# Exploring a nanobody's interface with an actinomycete thioesterase

The target, a thioesterase domain-containing protein from Actinomycetes: MTDAPTTGSDAMRMFFPGSPLIGTLGVEIIDLGEGSARLRMPFVDANTTIGPMVHGGAIAACIDLGIMAAAWAGESPVPEQLRGVTVSMSVNFIAPAMNDDIEIIGTRLRRGRKLSHCSVEIRTRSDDQLVATGSGVYQVG

The starting nanobody: DVQLVESGGGLVQPGGSLRLSCAASESKVSDYTMAWYRQGPGEQRELVAVILLDGEIGYADSVKGRFTISRDNAKNMVYLLMSNLRPEDTAVYYCNRVAFGPWGQGTQVTVSS

Folding the sequences together gives this model.
Amino acid sequence: MTDAPTTGSDAMRMFFPGSPLIGTLGVEIIDLGEGSARLRMPFVDANTTIGPMVHGGAIAACIDLGIMAAAWAGESPVPEQLRGVTVSMSVNFIAPAMNDDIEIIGTRLRRGRKLSHCSVEIRTRSDDQLVATGSGVYQVG
Amino acid sequence: DVQLVESGGGLVQPGGSLRLSCAASESKVSDYTMAWYRQGPGEQRELVAVILLDGEIGYADSVKGRFTISRDNAKNMVYLLMSNLRPEDTAVYYCNRVAFGPWGQGTQVTVSS
Repeated sequence: MTDAPTTGSDAMRMFFPGSPLIGTLGVEIIDLGEGSARLRMPFVDANTTIGPMVHGGAIAACIDLGIMAAAWAGESPVPEQLRGVTVSMSVNFIAPAMNDDIEIIGTRLRRGRKLSHCSVEIRTRSDDQLVATGSGVYQVG
Repeated sequence: DVQLVESGGGLVQPGGSLRLSCAASESKVSDYTMAWYRQGPGEQRELVAVILLDGEIGYADSVKGRFTISRDNAKNMVYLLMSNLRPEDTAVYYCNRVAFGPWGQGTQVTVSS
């Protein structure tokens, strides 16, 4: 069954599992709304720095994924070309995440012709503590 | 979960105004990205307005220029000021943290002549 996606959320669910990096990080889609996304990265040794601290590079990757997911989740109609790229990204590290799964909460703030401006919060799963914030611009299509 | 109670809905004529309120009792609204959503009959719930941790605000295109989200940290409240209301704004409005459930009962807004 190879139906083409009709919504950005459908497209995201189609492409997300096919990314080797996403598979390596273990990031899963928890929820996709119109212009919002919630993803989760499990705590695994491959994502740590030293001891039980989640690596800042993994957190930055989570910011990028949150931007992408929020941008696609709000896209309607689906662009003719089913592709996208992060144009810019900023990350603010606020607190460490220790031995905990990571919640990735993305929001699309506004949408131009092809560019979406998104914000992301990174929080610990167990106690909802703010780990990082980020923002970026994502091109859909 | 954050306990949130929506209020301020009602019946209003086209072109009218309403202010919706969202009261939080267990958690500070300043700790989260807060949003108003709405769901019309037979429709999916849609994000209407969002206010970020740093105060940056986003709106759905359908309401931009007519709706204003605000947050009063001292009163632990989130508001949605709706102006120039149209029949298509008829919906149950929900206040929540972005991308989280469960949902409250919401507050009904009906715009009808």

The site lay mostly on the target's strands. It included hydrophobic I105 and L109, small S36, A37, T107 and S119, and charged D31, R38, E121 and R123, with E34, D128 and L130 in loops. Nanobody positions are numbered sequentially, and each variant was built on the best design so far, the incumbent. All structures and outcomes here were predicted by computer, and none was measured in a lab.

1. The first variant changed L to S at position 53 in CDR2, where the leucine rested against target E121 and L130. The call was that predicted binding went down, so the starting design stayed. The complex could not be modelled with confidence, leaving the cause uncertain, though serine offers little of leucine's nonpolar surface.

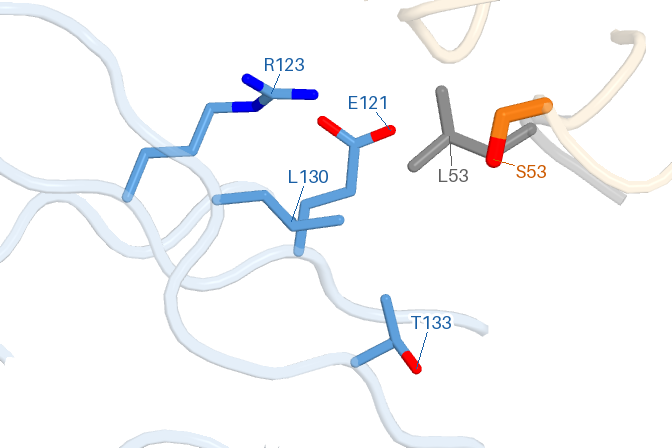
L to S at position 53 near target E121, R123, L130 and T133, with the old side chain gray, the new one orange and the target's residues blue. Throughout, dashed lines are the polar contacts of just the one model drawn; the text goes by what most predictions agree on, which may be fewer bonds.

2. Next came L to I at position 52, a CDR2 residue lying against target L109 and S119. The binder's modelled hold tightened greatly, and this variant became the incumbent. Isoleucine touched the same residues, so the contacts did not explain the gain. Its branch nearer the backbone may have suited the local shape.

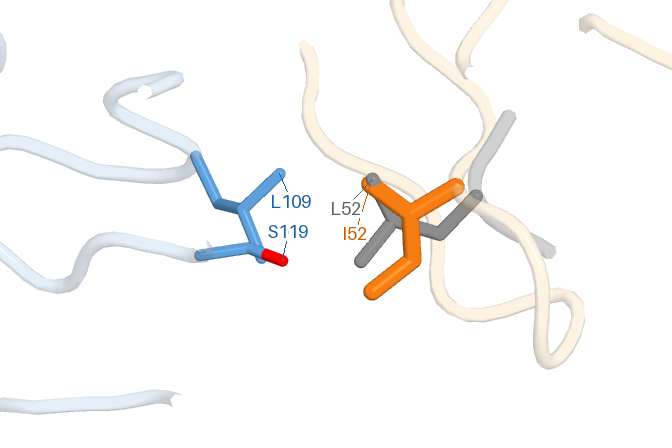
L to I at position 52, beside target L109 and S119.

3. This variant combined I to T at position 57, A to K at 99 and G to K at 101. In CDR2, I57 grazed target R110. In CDR3, A99 brushed target D31, S36, A37, R38 and I105, while G101 had no steady partner. Predicted engagement intensified, and all three changes were kept. K99 lay along target D31, L32 and S36 to R38, formed salt bridges with D31 and E34, and hydrogen-bonded to G33 and R38. T57 and K101 made only glancing contact. Filling the space at 99 plausibly helped, although no change was isolated.

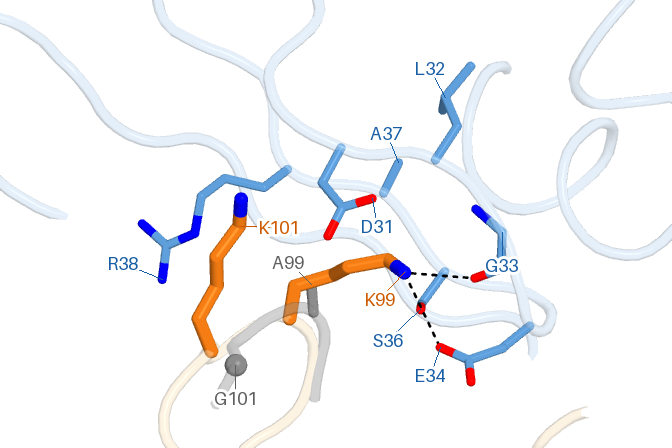
A to K at position 99 and G to K at 101, with target D31, E34 and R38 among the neighbours.

4. D to S at position 54, which had no steady target contact, came with K to M at 99, replacing the salt-bridging lysine. Computed binding went up, and both changes joined the incumbent. M99 lay against target D31, S36, A37, R38 and I105, while S54 still had no lasting partner. The salt bridges seemed dispensable, perhaps because a neutral chain sat more comfortably beside target R38, though S54 may have contributed.

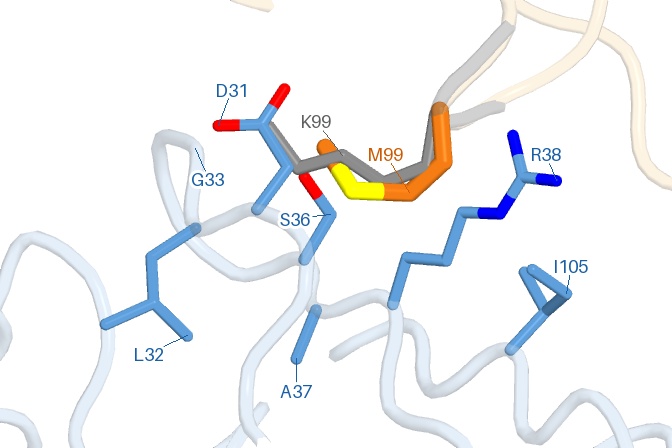
K to M at position 99, near target D31, S36, A37, R38 and I105.

5. Y to R at position 59 was paired with R to N at 97. Y59 skimmed target L109, and R97, in CDR3, formed a salt bridge with target D128 while sitting near the like-charged R123. The predicted hold loosened sharply, and both changes were dropped. No reliable binding arrangement emerged. Losing the salt bridge was one possible cause, but the changes could not be separated.

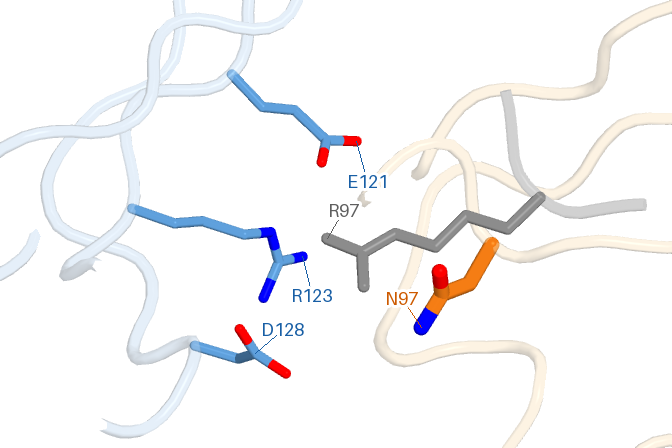
R to N at position 97, near target E121, R123 and D128.

6. Here the changes were L to M at position 53, next to target E121 and L130, and R to Y at 97, the partner of target D128. Modelled engagement faded, and the incumbent stayed. M53 kept both of leucine's neighbours, but Y97 found no steady contact, making the missing salt bridge the likelier cause.

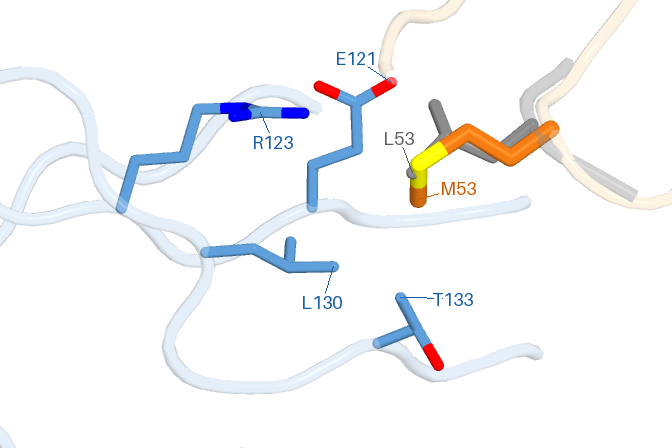
L to M at position 53, with target E121, R123, L130 and T133.

7. This variant made Y to S at position 32, L to S at 53 and G to E at 58. Y32, in CDR1, leaned on target R123, L53 met E121 and L130, and G58 brushed L109. Predicted binding fell, and none was kept. S32 hydrogen-bonded to R123 and E58 reached L109 and R110, but S53 only grazed T133, and binder V50 left target T107. New polar contacts, including binder D31's salt bridge to R123, apparently did not make up for lost packing.

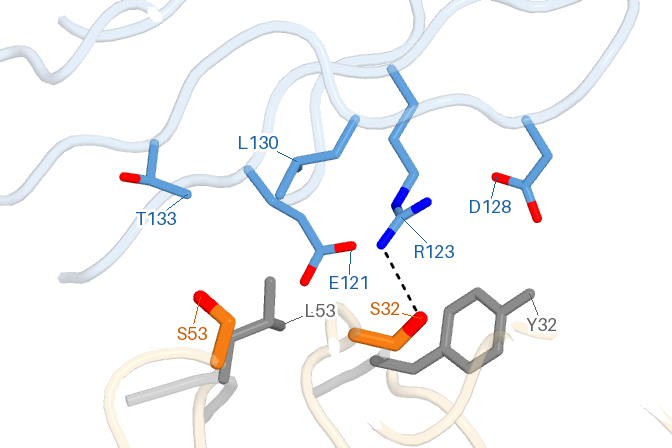
Y to S at position 32 and L to S at 53, near target E121, R123, L130 and T133.

8. Next were D to A at position 31, E to R at 56 and M to L at 99. Binder D31's backbone bonded to target R123, E56 touched L109 and hydrogen-bonded to H117, and M99 spanned the patch from target D31 to I105. The computed hold weakened, so the incumbent stood. A31 preserved the backbone bond, but R56 lost H117, and L99 traded I105 for L32. Either loss could have mattered.

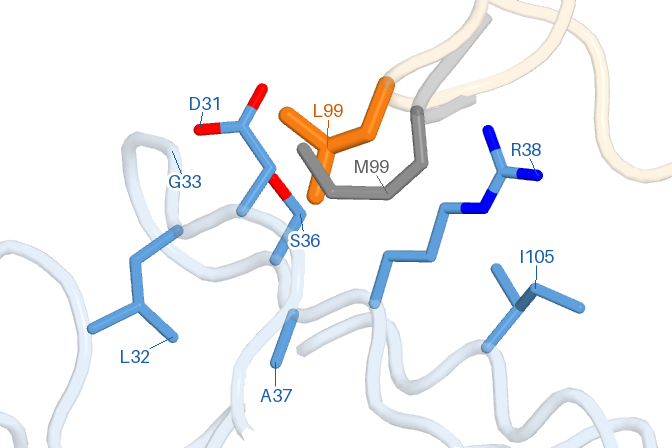
M to L at position 99, near target D31, L32, R38 and I105.

9. The single change T to L at position 57 replaced a residue that just skimmed target L109. Predicted engagement remained about steady, and threonine stayed. Leucine's contact was equally faint, suggesting that this position lay too far out for extra nonpolar bulk to help.

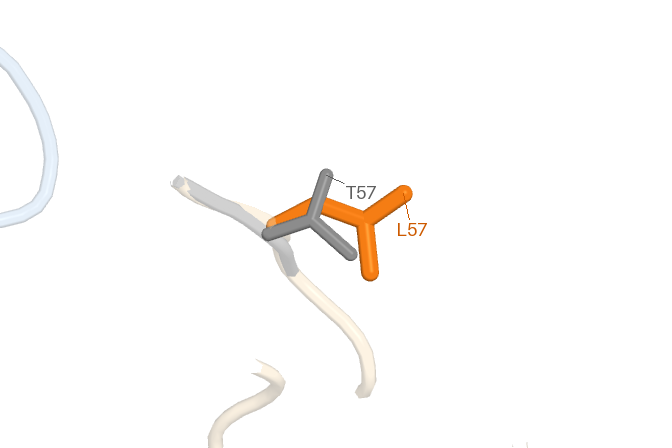
T to L at position 57, with no target residue close enough to draw.

10. Y to M at position 32 replaced the ring resting on target R123. The call for modelled binding was roughly flat, and tyrosine stayed. M32 only brushed E121 and R123, while binder F100 gained contact with target R38. The ring appeared not to be essential.

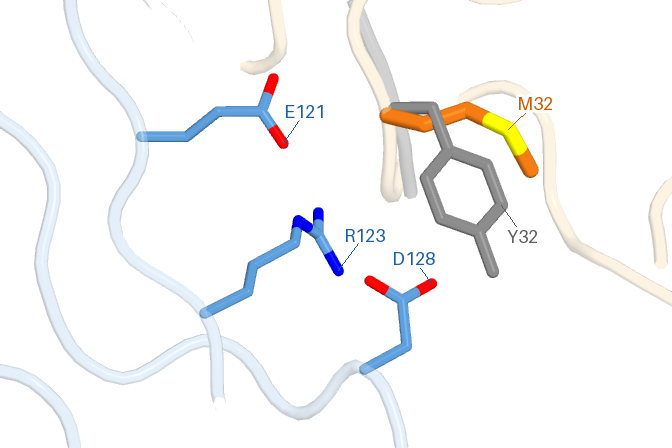
Y to M at position 32, near target E121, R123 and D128.

11. This variant combined Y to R at position 32, T to F at 33 and V to L at 50. Y32 lay on target R123, T33 and V50 both touched T107, and T33 hydrogen-bonded to E121 through backbone and side chain. The predicted hold loosened, and the set was discarded. R32 formed a salt bridge with D128 but sat beside positive R123. F33 spread across I105, T107 and S119 to E121 without the side-chain bond, and L50 added L109. Repulsion, crowding or the lost bond may have outweighed the broader contact.

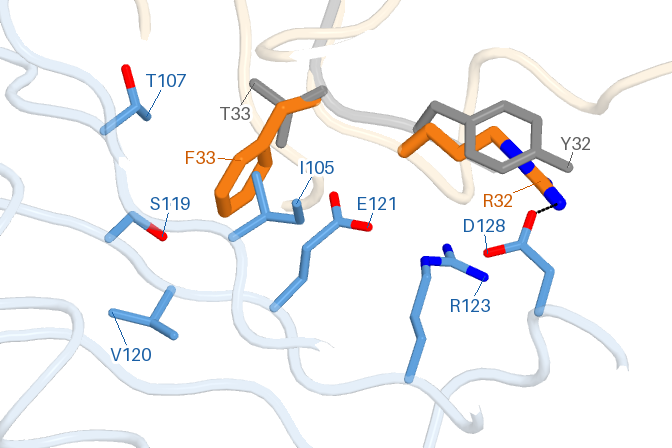
T to F at position 33 and Y to R at 32, near target I105, T107, E121, R123 and D128.

12. I to L at position 52 and M to A at 99 restored two starting residues. I52 touched target L109 and S119, and M99 covered D31, S36 to R38 and I105. Computed engagement faded, leaving the incumbent in place. L52 kept the same neighbours, but A99 reached only A37 and R38. Both reversals plausibly contributed, given isoleucine's earlier advantage and alanine's shorter reach.

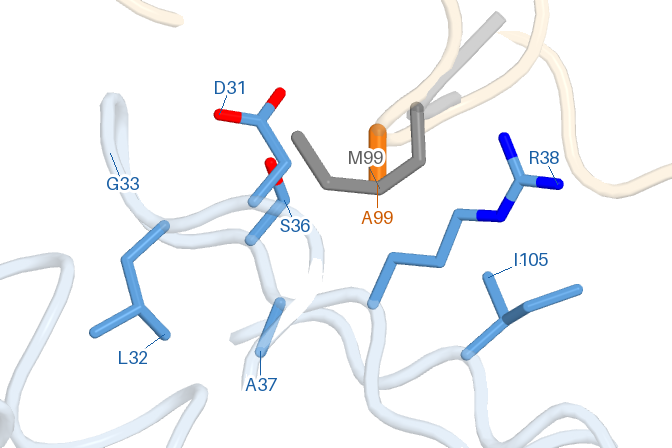
M to A at position 99, near target D31, S36, A37, R38 and I105.

13. L to H at position 53, beside target E121 and L130, came with G to E at 58, at the edge of target L109. Predicted binding dropped steeply, and neither was kept. H53 met T133 instead of leucine's partners, and E58 lay against L109 and R110. As in variant 7, which shared E58, binder V50 lost target T107, suggesting that CDR2 had shifted.

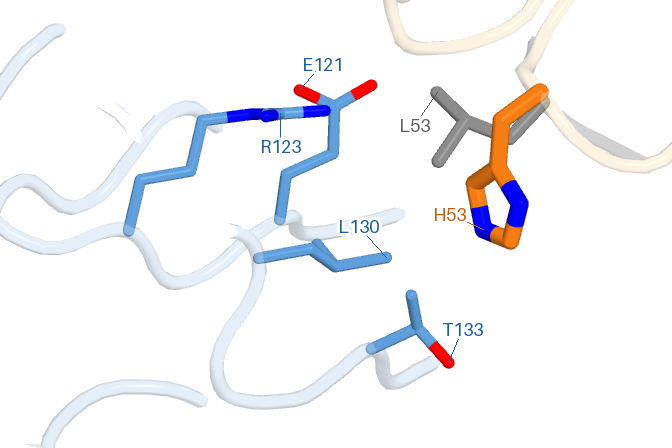
L to H at position 53, near target E121, L130 and T133.

14. R to Y at position 97 was then tried alone, replacing the arginine paired with target D128. The modelled hold loosened greatly, so arginine stayed. Y97 merely grazed R38 and I105, and binder M99 lost I105 as V98 gained it. The salt bridge seemed worth more than any repulsion from target R123. Why variant 6, also carrying Y97, suffered less was unclear.

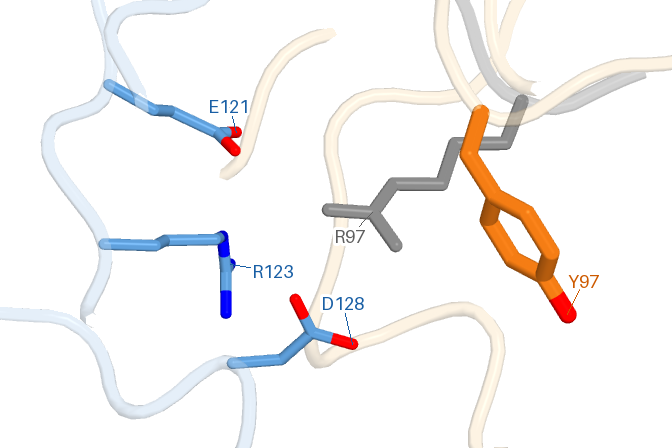
R to Y at position 97, near target E121, R123 and D128.

15. G to S at position 58, which brushed target L109, was combined with R to Y at 97, opposite target D128. Predicted engagement faded sharply, and the incumbent remained. S58 pressed against L109 and hydrogen-bonded to its backbone, but Y97 had no steady partner. The extra bond apparently could not replace the salt bridge.

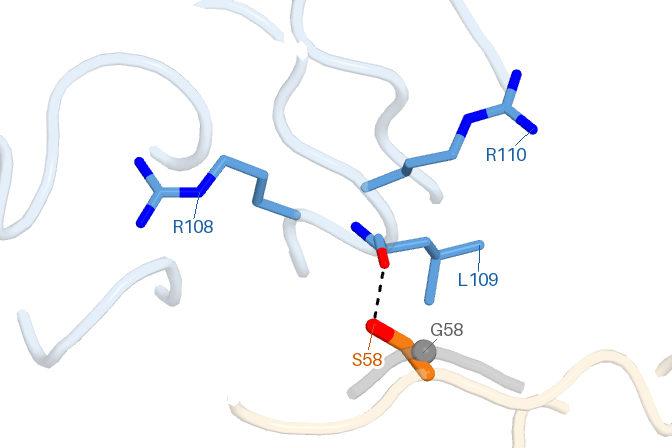
G to S at position 58, beside target R108, L109 and R110.

The best design overall was variant 4: DVQLVESGGGLVQPGGSLRLSCAASESKVSDYTMAWYRQGPGEQRELVAVIILSGETGYADSVKGRFTISRDNAKNMVYLLMSNLRPEDTAVYYCNRVMFKPWGQGTQVTVSS

It differed from the start by L to I at position 52, D to S at 54, I to T at 57, A to M at 99 and G to K at 101. Its interface was modelled with confidence, and its predicted binding was far better than the starting design's.

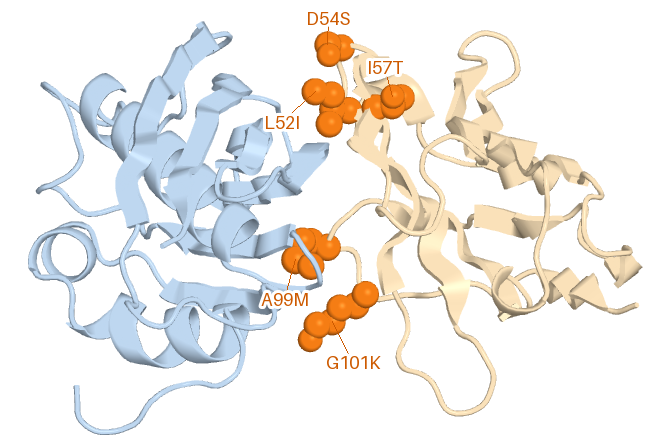
The final complex, with the target pale blue, the binder pale orange and the side chains that differ from the start as orange spheres.

For this target, the predictions favored a CDR2 with hydrophobic side chains of the right shape: isoleucine at 52 against target L109 and S119, and leucine at 53 against E121 and L130. In CDR3, they favored arginine at 97 to pair with target D128, and a long, neutral methionine at 99 reaching from target D31 across R38 to I105. The best design also kept binder T33 hydrogen-bonded to target E121, E56 bonded to H117 and V50 against T107, though none was tested alone. Positions 32 and 57 tolerated methionine and leucine, respectively. The predictions argued against losing R97 or putting polar residues at 53 and, less firmly because other changes came along, against glutamate at 58, a bulky ring at 33 or a short side chain at 99.